The target was oxidation resistance protein 1 from Chlamydomonadales, possibly a single domain of it: MRFVGEPSVILNDLQMRALASAVPPLERMKDWVLSYSTAKHGISLQTLYRRAVGGMPTILLVRDFGGFVFGCFTPDSWRVAPRYYGSGETFVFQLEPHRVAYPWRSMSKTKNDLFQYGTPECLAVGGVGHFAIWLDAELLSGSSGICGTFGSPCLANGEEFRVQHLEVWQTTQ

The starting binder was a 113-residue nanobody, numbered here sequentially rather than by an antibody scheme: DVQLVESGGGLVQPGGSLRLSCAASESISSWPAVAWYRQGPGEQRELVAVITKGGKTSYADSVKGRFTISRDNAKNMVYLLMSNLRPEDTAVYYCNRLGLEPWGQGTQVTVSS

Structure prediction before any mutation:
Amino acid sequence: MRFVGEPSVILNDLQMRALASAVPPLERMKDWVLSYSTAKHGISLQTLYRRAVGGMPTILLVRDFGGFVFGCFTPDSWRVAPRYYGSGETFVFQLEPHRVAYPWRSMSKTKNDLFQYGTPECLAVGGVGHFAIWLDAELLSGSSGICGTFGSPCLANGEEFRVQHLEVWQTTQ
Amino acid sequence: DVQLVESGGGLVQPGGSLRLSCAASESISSWPAVAWYRQGPGEQRELVAVITKGGKTSYADSVKGRFTISRDNAKNMVYLLMSNLRPEDTAVYYCNRLGLEPWGQGTQVTVSS
Repeated sequence: MRFVGEPSVILNDLQMRALASAVPPLERMKDWVLSYSTAKHGISLQTLYRRAVGGMPTILLVRDFGGFVFGCFTPDSWRVAPRYYGSGETFVFQLEPHRVAYPWRSMSKTKNDLFQYGTPECLAVGGVGHFAIWLDAELLSGSSGICGTFGSPCLANGEEFRVQHLEVWQTTQ
Repeated sequence: DVQLVESGGGLVQPGGSLRLSCAASESISSWPAVAWYRQGPGEQRELVAVITKGGKTSYADSVKGRFTISRDNAKNMVYLLMSNLRPEDTAVYYCNRLGLEPWGQGTQVTVSS
């Protein structure tokens, strides 16, 4: 798996290798390009939606001000929609302080197939009990908690976190 | 488990107003967002209005300018003020933590002459 054109400001080599091992094999073989970065393109969810339109699969990366690195792999593009969307290939992960991937808990007895959700004011991943990842419209703050979609813990420094850097990567084909 | 109880629905004439209320079983002050949804006869549940913890709001195009969402963290309440109601607004209305399970029972709004 190759991030091309420019380096990530979030990932180090260890974190990149851990992420690559979790990504599906066919997608791991592809080149990935930066669609959106808060460091380059401003702090705006509207800008994220515009720059990431039609791009899939995606990798969304967050570093918070506590030094935690986490994110998600999504088979579907990011968009505003009236309901949760996406598919069971969606997973969330932490890359700092631990390197752990949390796939969909497809064997859950409770309905939990709630993957991606987007409004003009926020973006979310996971929908049972708590969001695995929730981000505000300015991409300045977010929330993470125990999420029944993925069986994931809080991925961030705390249930409420401040965004230091955010990146969206997508395949070139 | 978090419980949400919707109330304030009823029968109202076109052009009328209603205020819906949503009582939460726990403090909502830390909730990053809360929303109102509605489900009309034979339809899927759809997003109507969102309010974030920071107070930013957004609305479906069909209700923009007529509906106002608000939250009162001290009372653990979420409101939907609906004005200039139309027959097309007839639905069961639900409040929810932006699509998280579980859902409440909802409150019926019927707009009919």

The site combined strand residues of the target, including Y117, T119 and W134, with loops bearing R83, P120, H130 and F131. The binder's P32 (CDR1), L98 and L100 (CDR3) lay against its aromatic side chains, while K53 and K56 (CDR2) formed salt bridges with the target's E160 and E138. All structures and effects described here were computational predictions, untested by experiment. Each mutant was made from, and compared with, the best design so far, called the working design.

With V34->M + G54->R included, the binder was predicted to outbind the starting design. Position 34 in CDR1 made no steady contact with either side chain, whereas R54 in CDR2 formed salt bridges with the target's D136 and E138, which glycine could not. Charge pairing was a plausible explanation, although an indirect effect of M34 could not be excluded. This mutant became the working design.

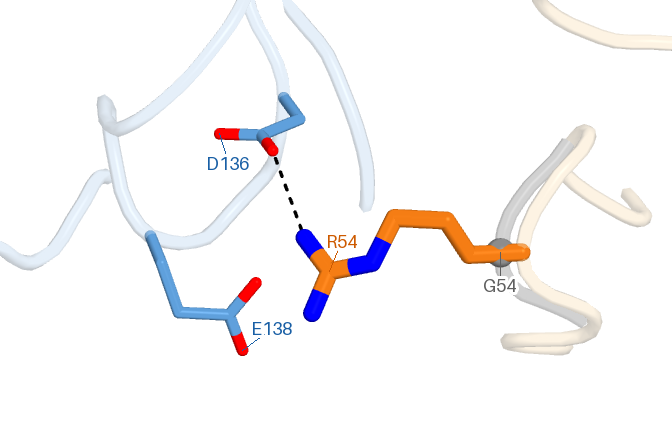
G54->R beside target D136 and E138, with the old side chain in gray, the new one in orange and target residues in blue. Here and below, any dashes link polar atoms that lie close in one sampled model; the discussion ignores those that don't recur across predictions.

All told, the R54->G + K56->R mutant bound more strongly in the model. Restoring glycine removed the new salt bridges, but where K56 had paired with the target's E138, R56 packed against and paired with both E121 and E138. The binder's W31 also gained contact with target F131, and its R45 a backbone hydrogen bond to target R83. Arginine's broad charged group may have suited the acidic patch best from position 56. Both replacements were carried forward, along with M34.

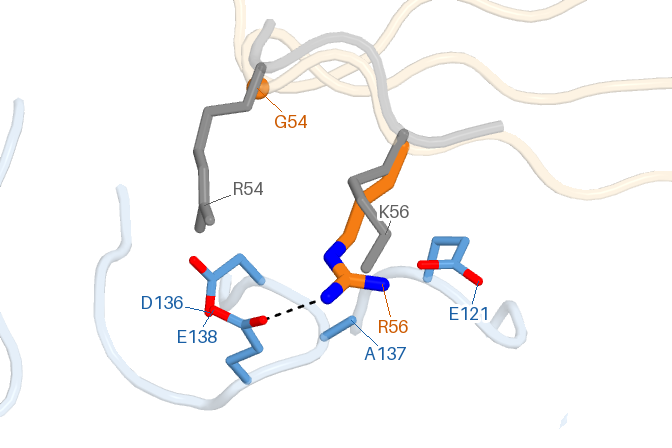
R54->G + K56->R with target E121, D136, A137 and E138.

T57->M + S58->W greatly worsened predicted binding. In CDR2, T57 had only grazed the target's E121, and S58 had rested on its P120. The mutant could not be placed reliably, so its contacts were unknown, but the larger side chains may have lacked room beside this loop.

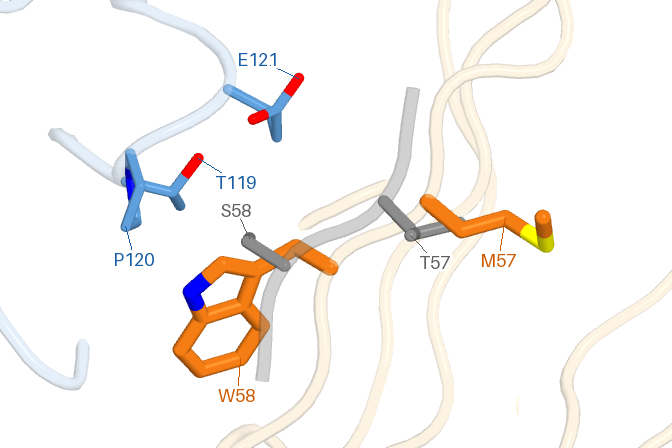
T57->M + S58->W near target T119, P120 and E121.

Predicted affinity for S58->N + L100->I fell sharply. The pair altered both the contact with target P120 and the leucine lying against target G127, H130 and F131. No dependable complex emerged, and this mutant alone could not show which replacement mattered.

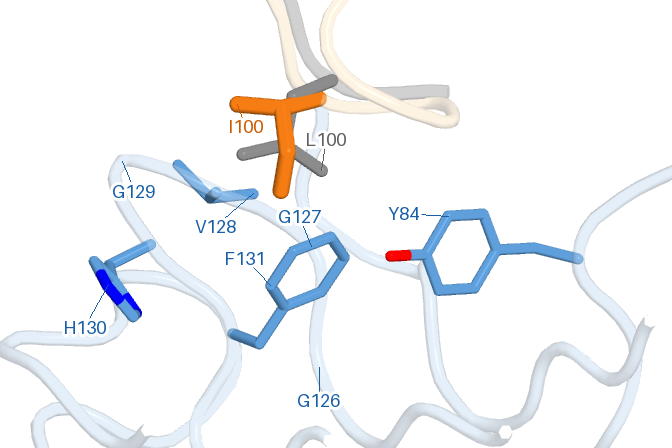
L100->I beside target Y84 and the G126 to F131 loop.

Carrying S30->G + L100->I, the binder was expected to track the working design closely, and the pair was not adopted. Position 30 in CDR1 remained at the fringe of target E160, while I100 kept leucine's partners and also touched target G129. Isoleucine, similar in size and hydrophobicity, thus seemed tolerable. This cast suspicion on S58->N in the previous mutant, unless G30 was compensating here.

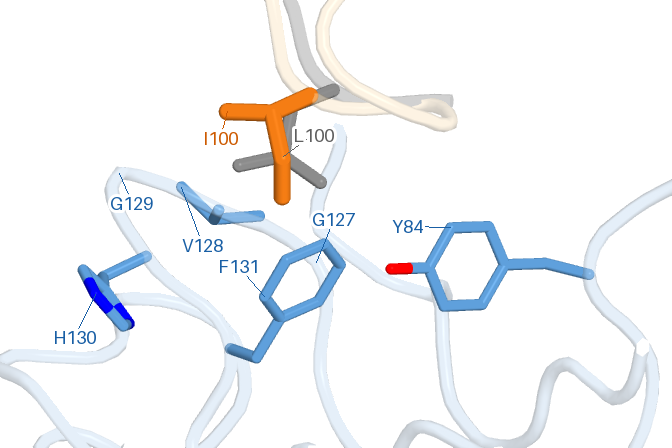
L100->I with target Y84 and G127 to F131.

The S30->T + G99->S mutant bound far more weakly in the prediction and had no trustworthy pose. S30 had scarcely reached target E160, and G99 in CDR3 had only brushed target Y84 and L114. Such light contacts did not explain the loss, though glycine may have allowed a backbone shape needed by the flanking leucines.

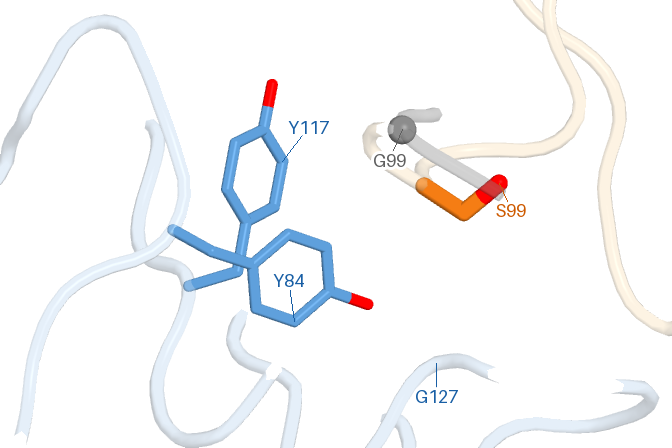
G99->S near target Y84, Y117 and G127.

P32->K + R56->K was likewise much worse for predicted binding, leaving the binder's position uncertain. P32 had packed against the target's F131 and W134, and R56 had paired with its E121 and E138. Since earlier designs had accommodated K56, the likelier cause was the exchange of a compact, rigid proline for a flexible, charged chain on an aromatic surface.

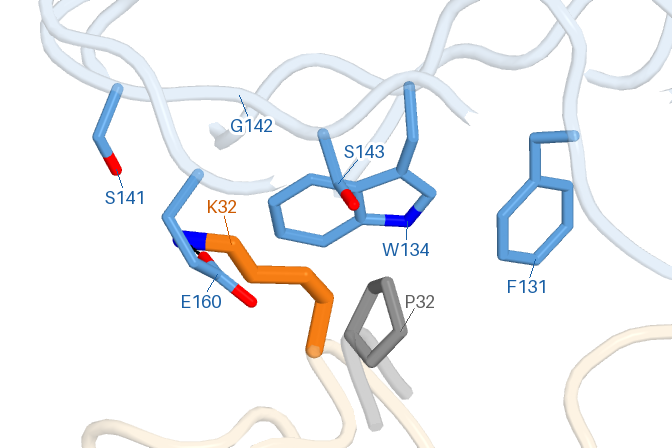
P32->K near target F131, W134, S143 and E160.

Predicted affinity for V50->L + T57->S went up. Both CDR2 positions kept their partners: L50 packed against target T119 as valine had, and S57 still just reached target E121. The longer leucine may have fitted more snugly, but the contacts did not explain the gain or divide it between the replacements. This mutant became the working design.

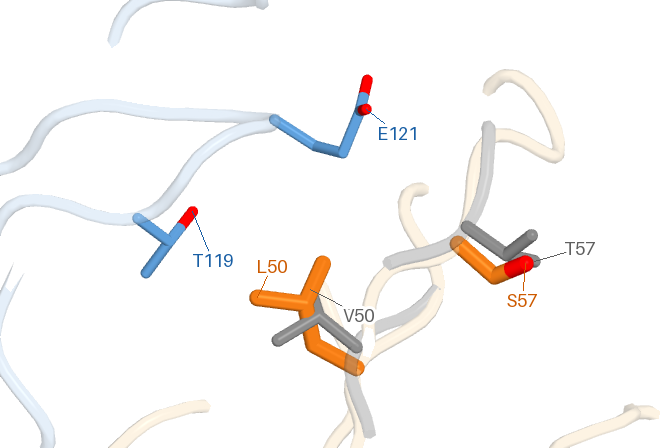
V50->L + T57->S with target T119 and E121.

With S30->T + P32->S, the binder was predicted to fall far short of the working design, and no reliable pose was found. A small polar residue in place of proline presumably covered target F131 and W134 less well and loosened CDR1. However, T30, at the margin near target E160, had appeared in another large loss and could also have contributed.

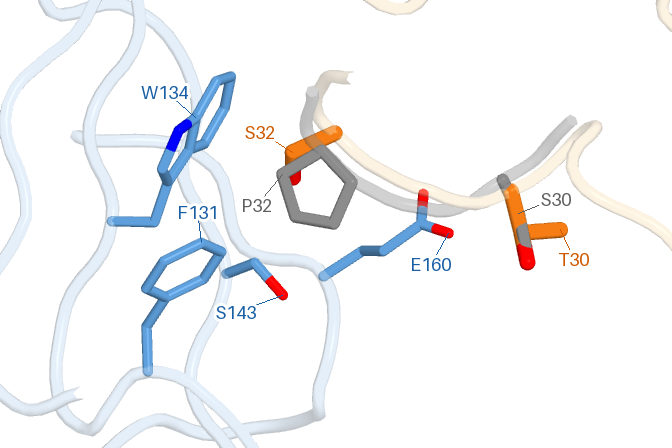
S30->T + P32->S laid onto the earlier design's pose, with target F131, W134, S143 and E160.

Overall, the L98->Y + L100->G mutant was modelled as a much weaker binder, without a convincing placement. L98 had packed against target Y117 and F131, and L100 against target G127, H130 and F131. Tyrosine might have crowded the first site, while glycine left no side chain to fill the second.

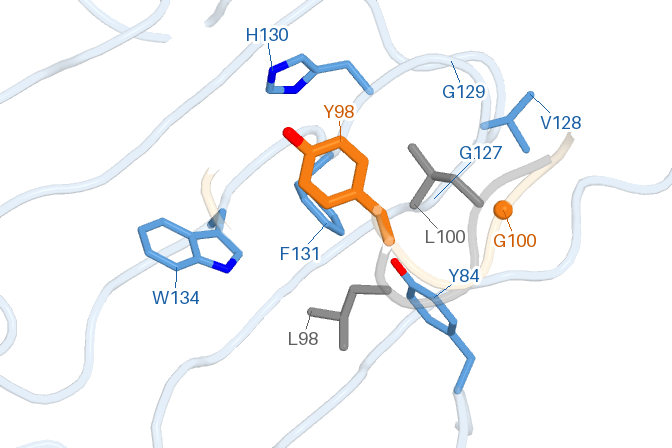
L98->Y + L100->G laid onto the earlier design's pose, with target Y84, G127 to F131 and W134.

S30->V + K53->R worsened predicted binding, though less severely. V30, like serine, hardly contacted target E160. R53 preserved the salt bridge to that residue, packed against it and added a hydrogen bond to the backbone of target G142. The contacts therefore did not account for the decline, and added interactions were no guarantee of a better design.

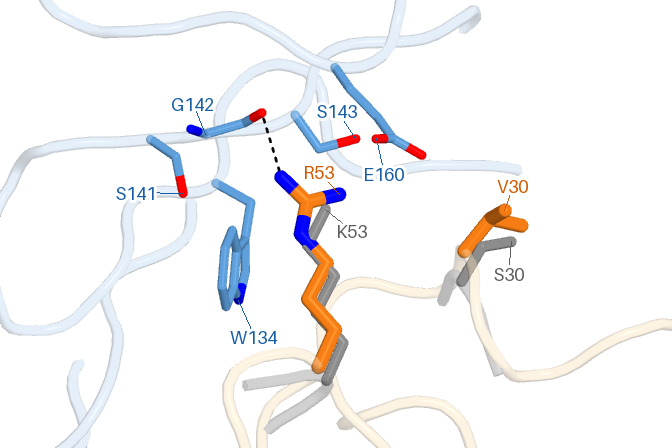
S30->V + K53->R with target W134, G142, S143 and E160.

Predicted affinity for S30->D + K53->S dropped steeply. S53 lost the lysine's salt bridge to target E160 and made no steady contact, while D30 brought a negative charge close to that same glutamate. Attraction had apparently given way to repulsion, although the share of each replacement was unresolved.

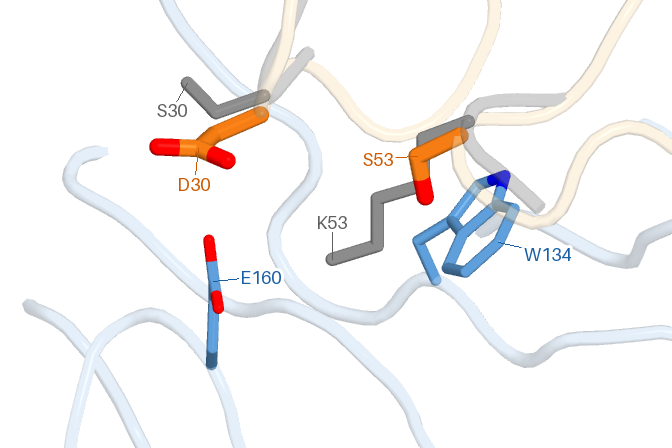
S30->D + K53->S near target W134 and E160.

A binder containing S57->T + L98->Q was expected to underperform the working design by a wide margin, and its pose was uncertain. Threonine at the edge of target E121 had been accommodated before. The more probable cause was glutamine, whose polar amide would be a poor substitute for leucine against target Y117 and F131.

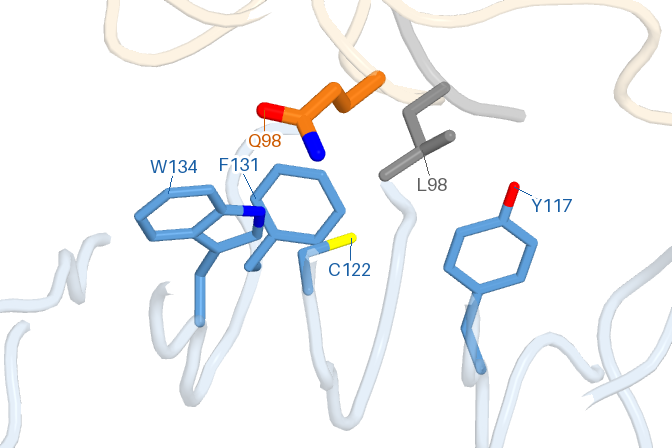
L98->Q among target Y117, C122, F131 and W134.

On the whole, the R56->V + L100->F mutant bound far more weakly in the model, which gave it no secure orientation. Valine could not reproduce the salt bridge that R56 made with target E121 in the working design. Phenylalanine, though hydrophobic, may have been too bulky for leucine's place beside target G127, H130 and F131. Either change could have sufficed.

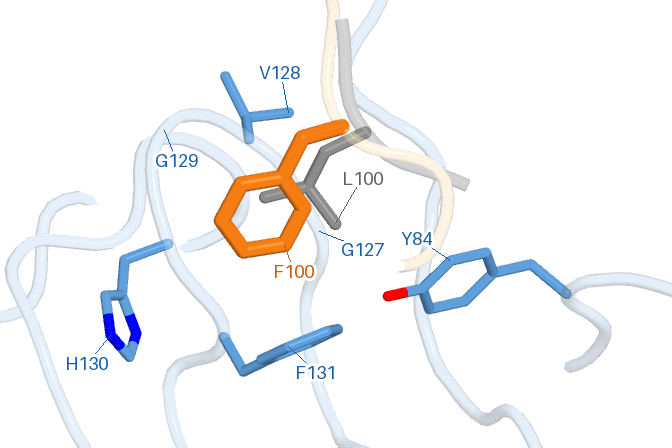
L100->F laid onto the earlier design's pose, with target Y84 and G127 to F131.

L50->Y + L100->H strongly impaired predicted binding. Rings replaced the leucines that had met target T119 and the G127 to F131 loop. No dependable pose was available to inspect, but both sites had accepted branched aliphatic side chains and may have been ill suited to flat, more polar ones.

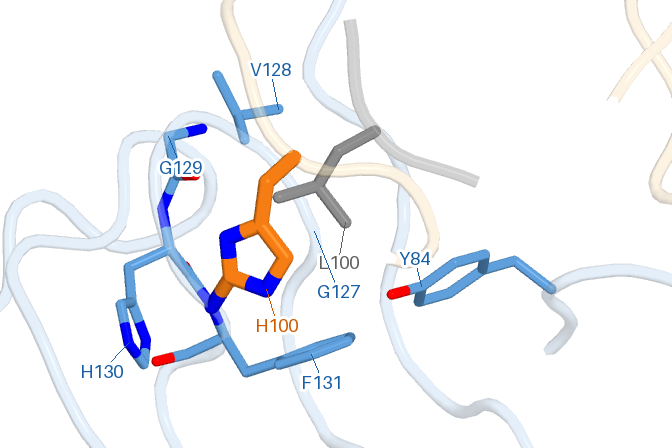
L100->H beside target Y84 and G127 to F131.

Predicted affinity for S57->I + L100->P went down heavily, again without a reliable complex. Isoleucine added hydrophobic bulk near target E121. Proline would have constrained the CDR3 backbone and probably lacked leucine's reach toward target H130 and F131, but the two effects could not be separated.

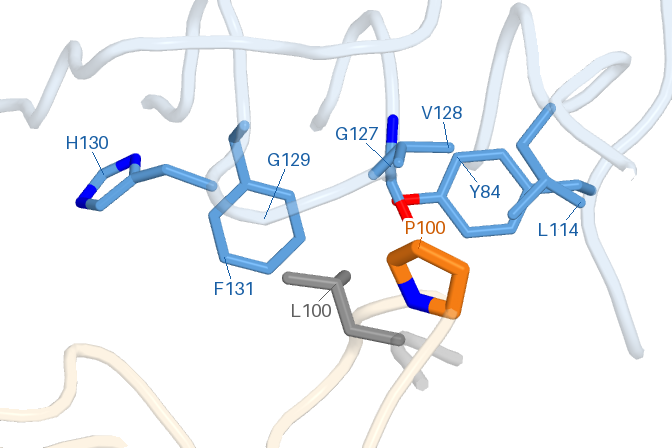
L100->P laid onto the earlier design's pose, with target Y84, L114 and G127 to F131.

The best design overall carried V34->M + V50->L + K56->R + T57->S. It was predicted to bind far better than the start, with moderate confidence in its interface: DVQLVESGGGLVQPGGSLRLSCAASESISSWPAMAWYRQGPGEQRELVALITKGGRSSYADSVKGRFTISRDNAKNMVYLLMSNLRPEDTAVYYCNRLGLEPWGQGTQVTVSS

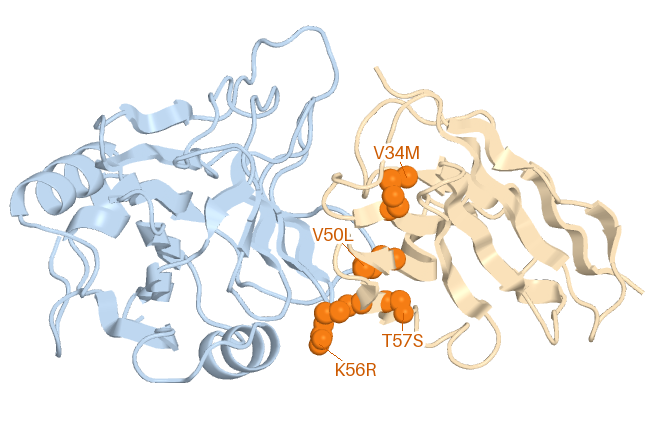
The final complex, with the target in pale blue, the binder in pale orange and side chains differing from the start as orange spheres.

Taken together, the predictions favored a binder that covered the target's aromatic surface with closely fitting nonpolar residues: W31 against H130 and F131, P32 against F131 and W134, L98 against Y117 and F131, and leucine, or perhaps isoleucine, at 100 against G127, H130 and F131. They also favored positive charge facing the target's acids, with lysine at 53 for E160 and arginine at 56 for E121. Leucine at 50 met target T119, and small serines suited 57 and 58 beside target E121 and P120. In the framework, Y37 hydrogen-bonded to target Y117, and Q44, R45 and L47 engaged target P82 and R83, although these positions were never varied.

Because replacements came in pairs, the features to avoid were inferred rather than isolated. The predictions disfavored polar substitutes for the binder's P32 or L98, aromatic rings at 50, 98 or 100, glycine or proline at 100, added bulk at 57, 58 or 99, and an acidic residue or the loss of positive charge near the target's E160.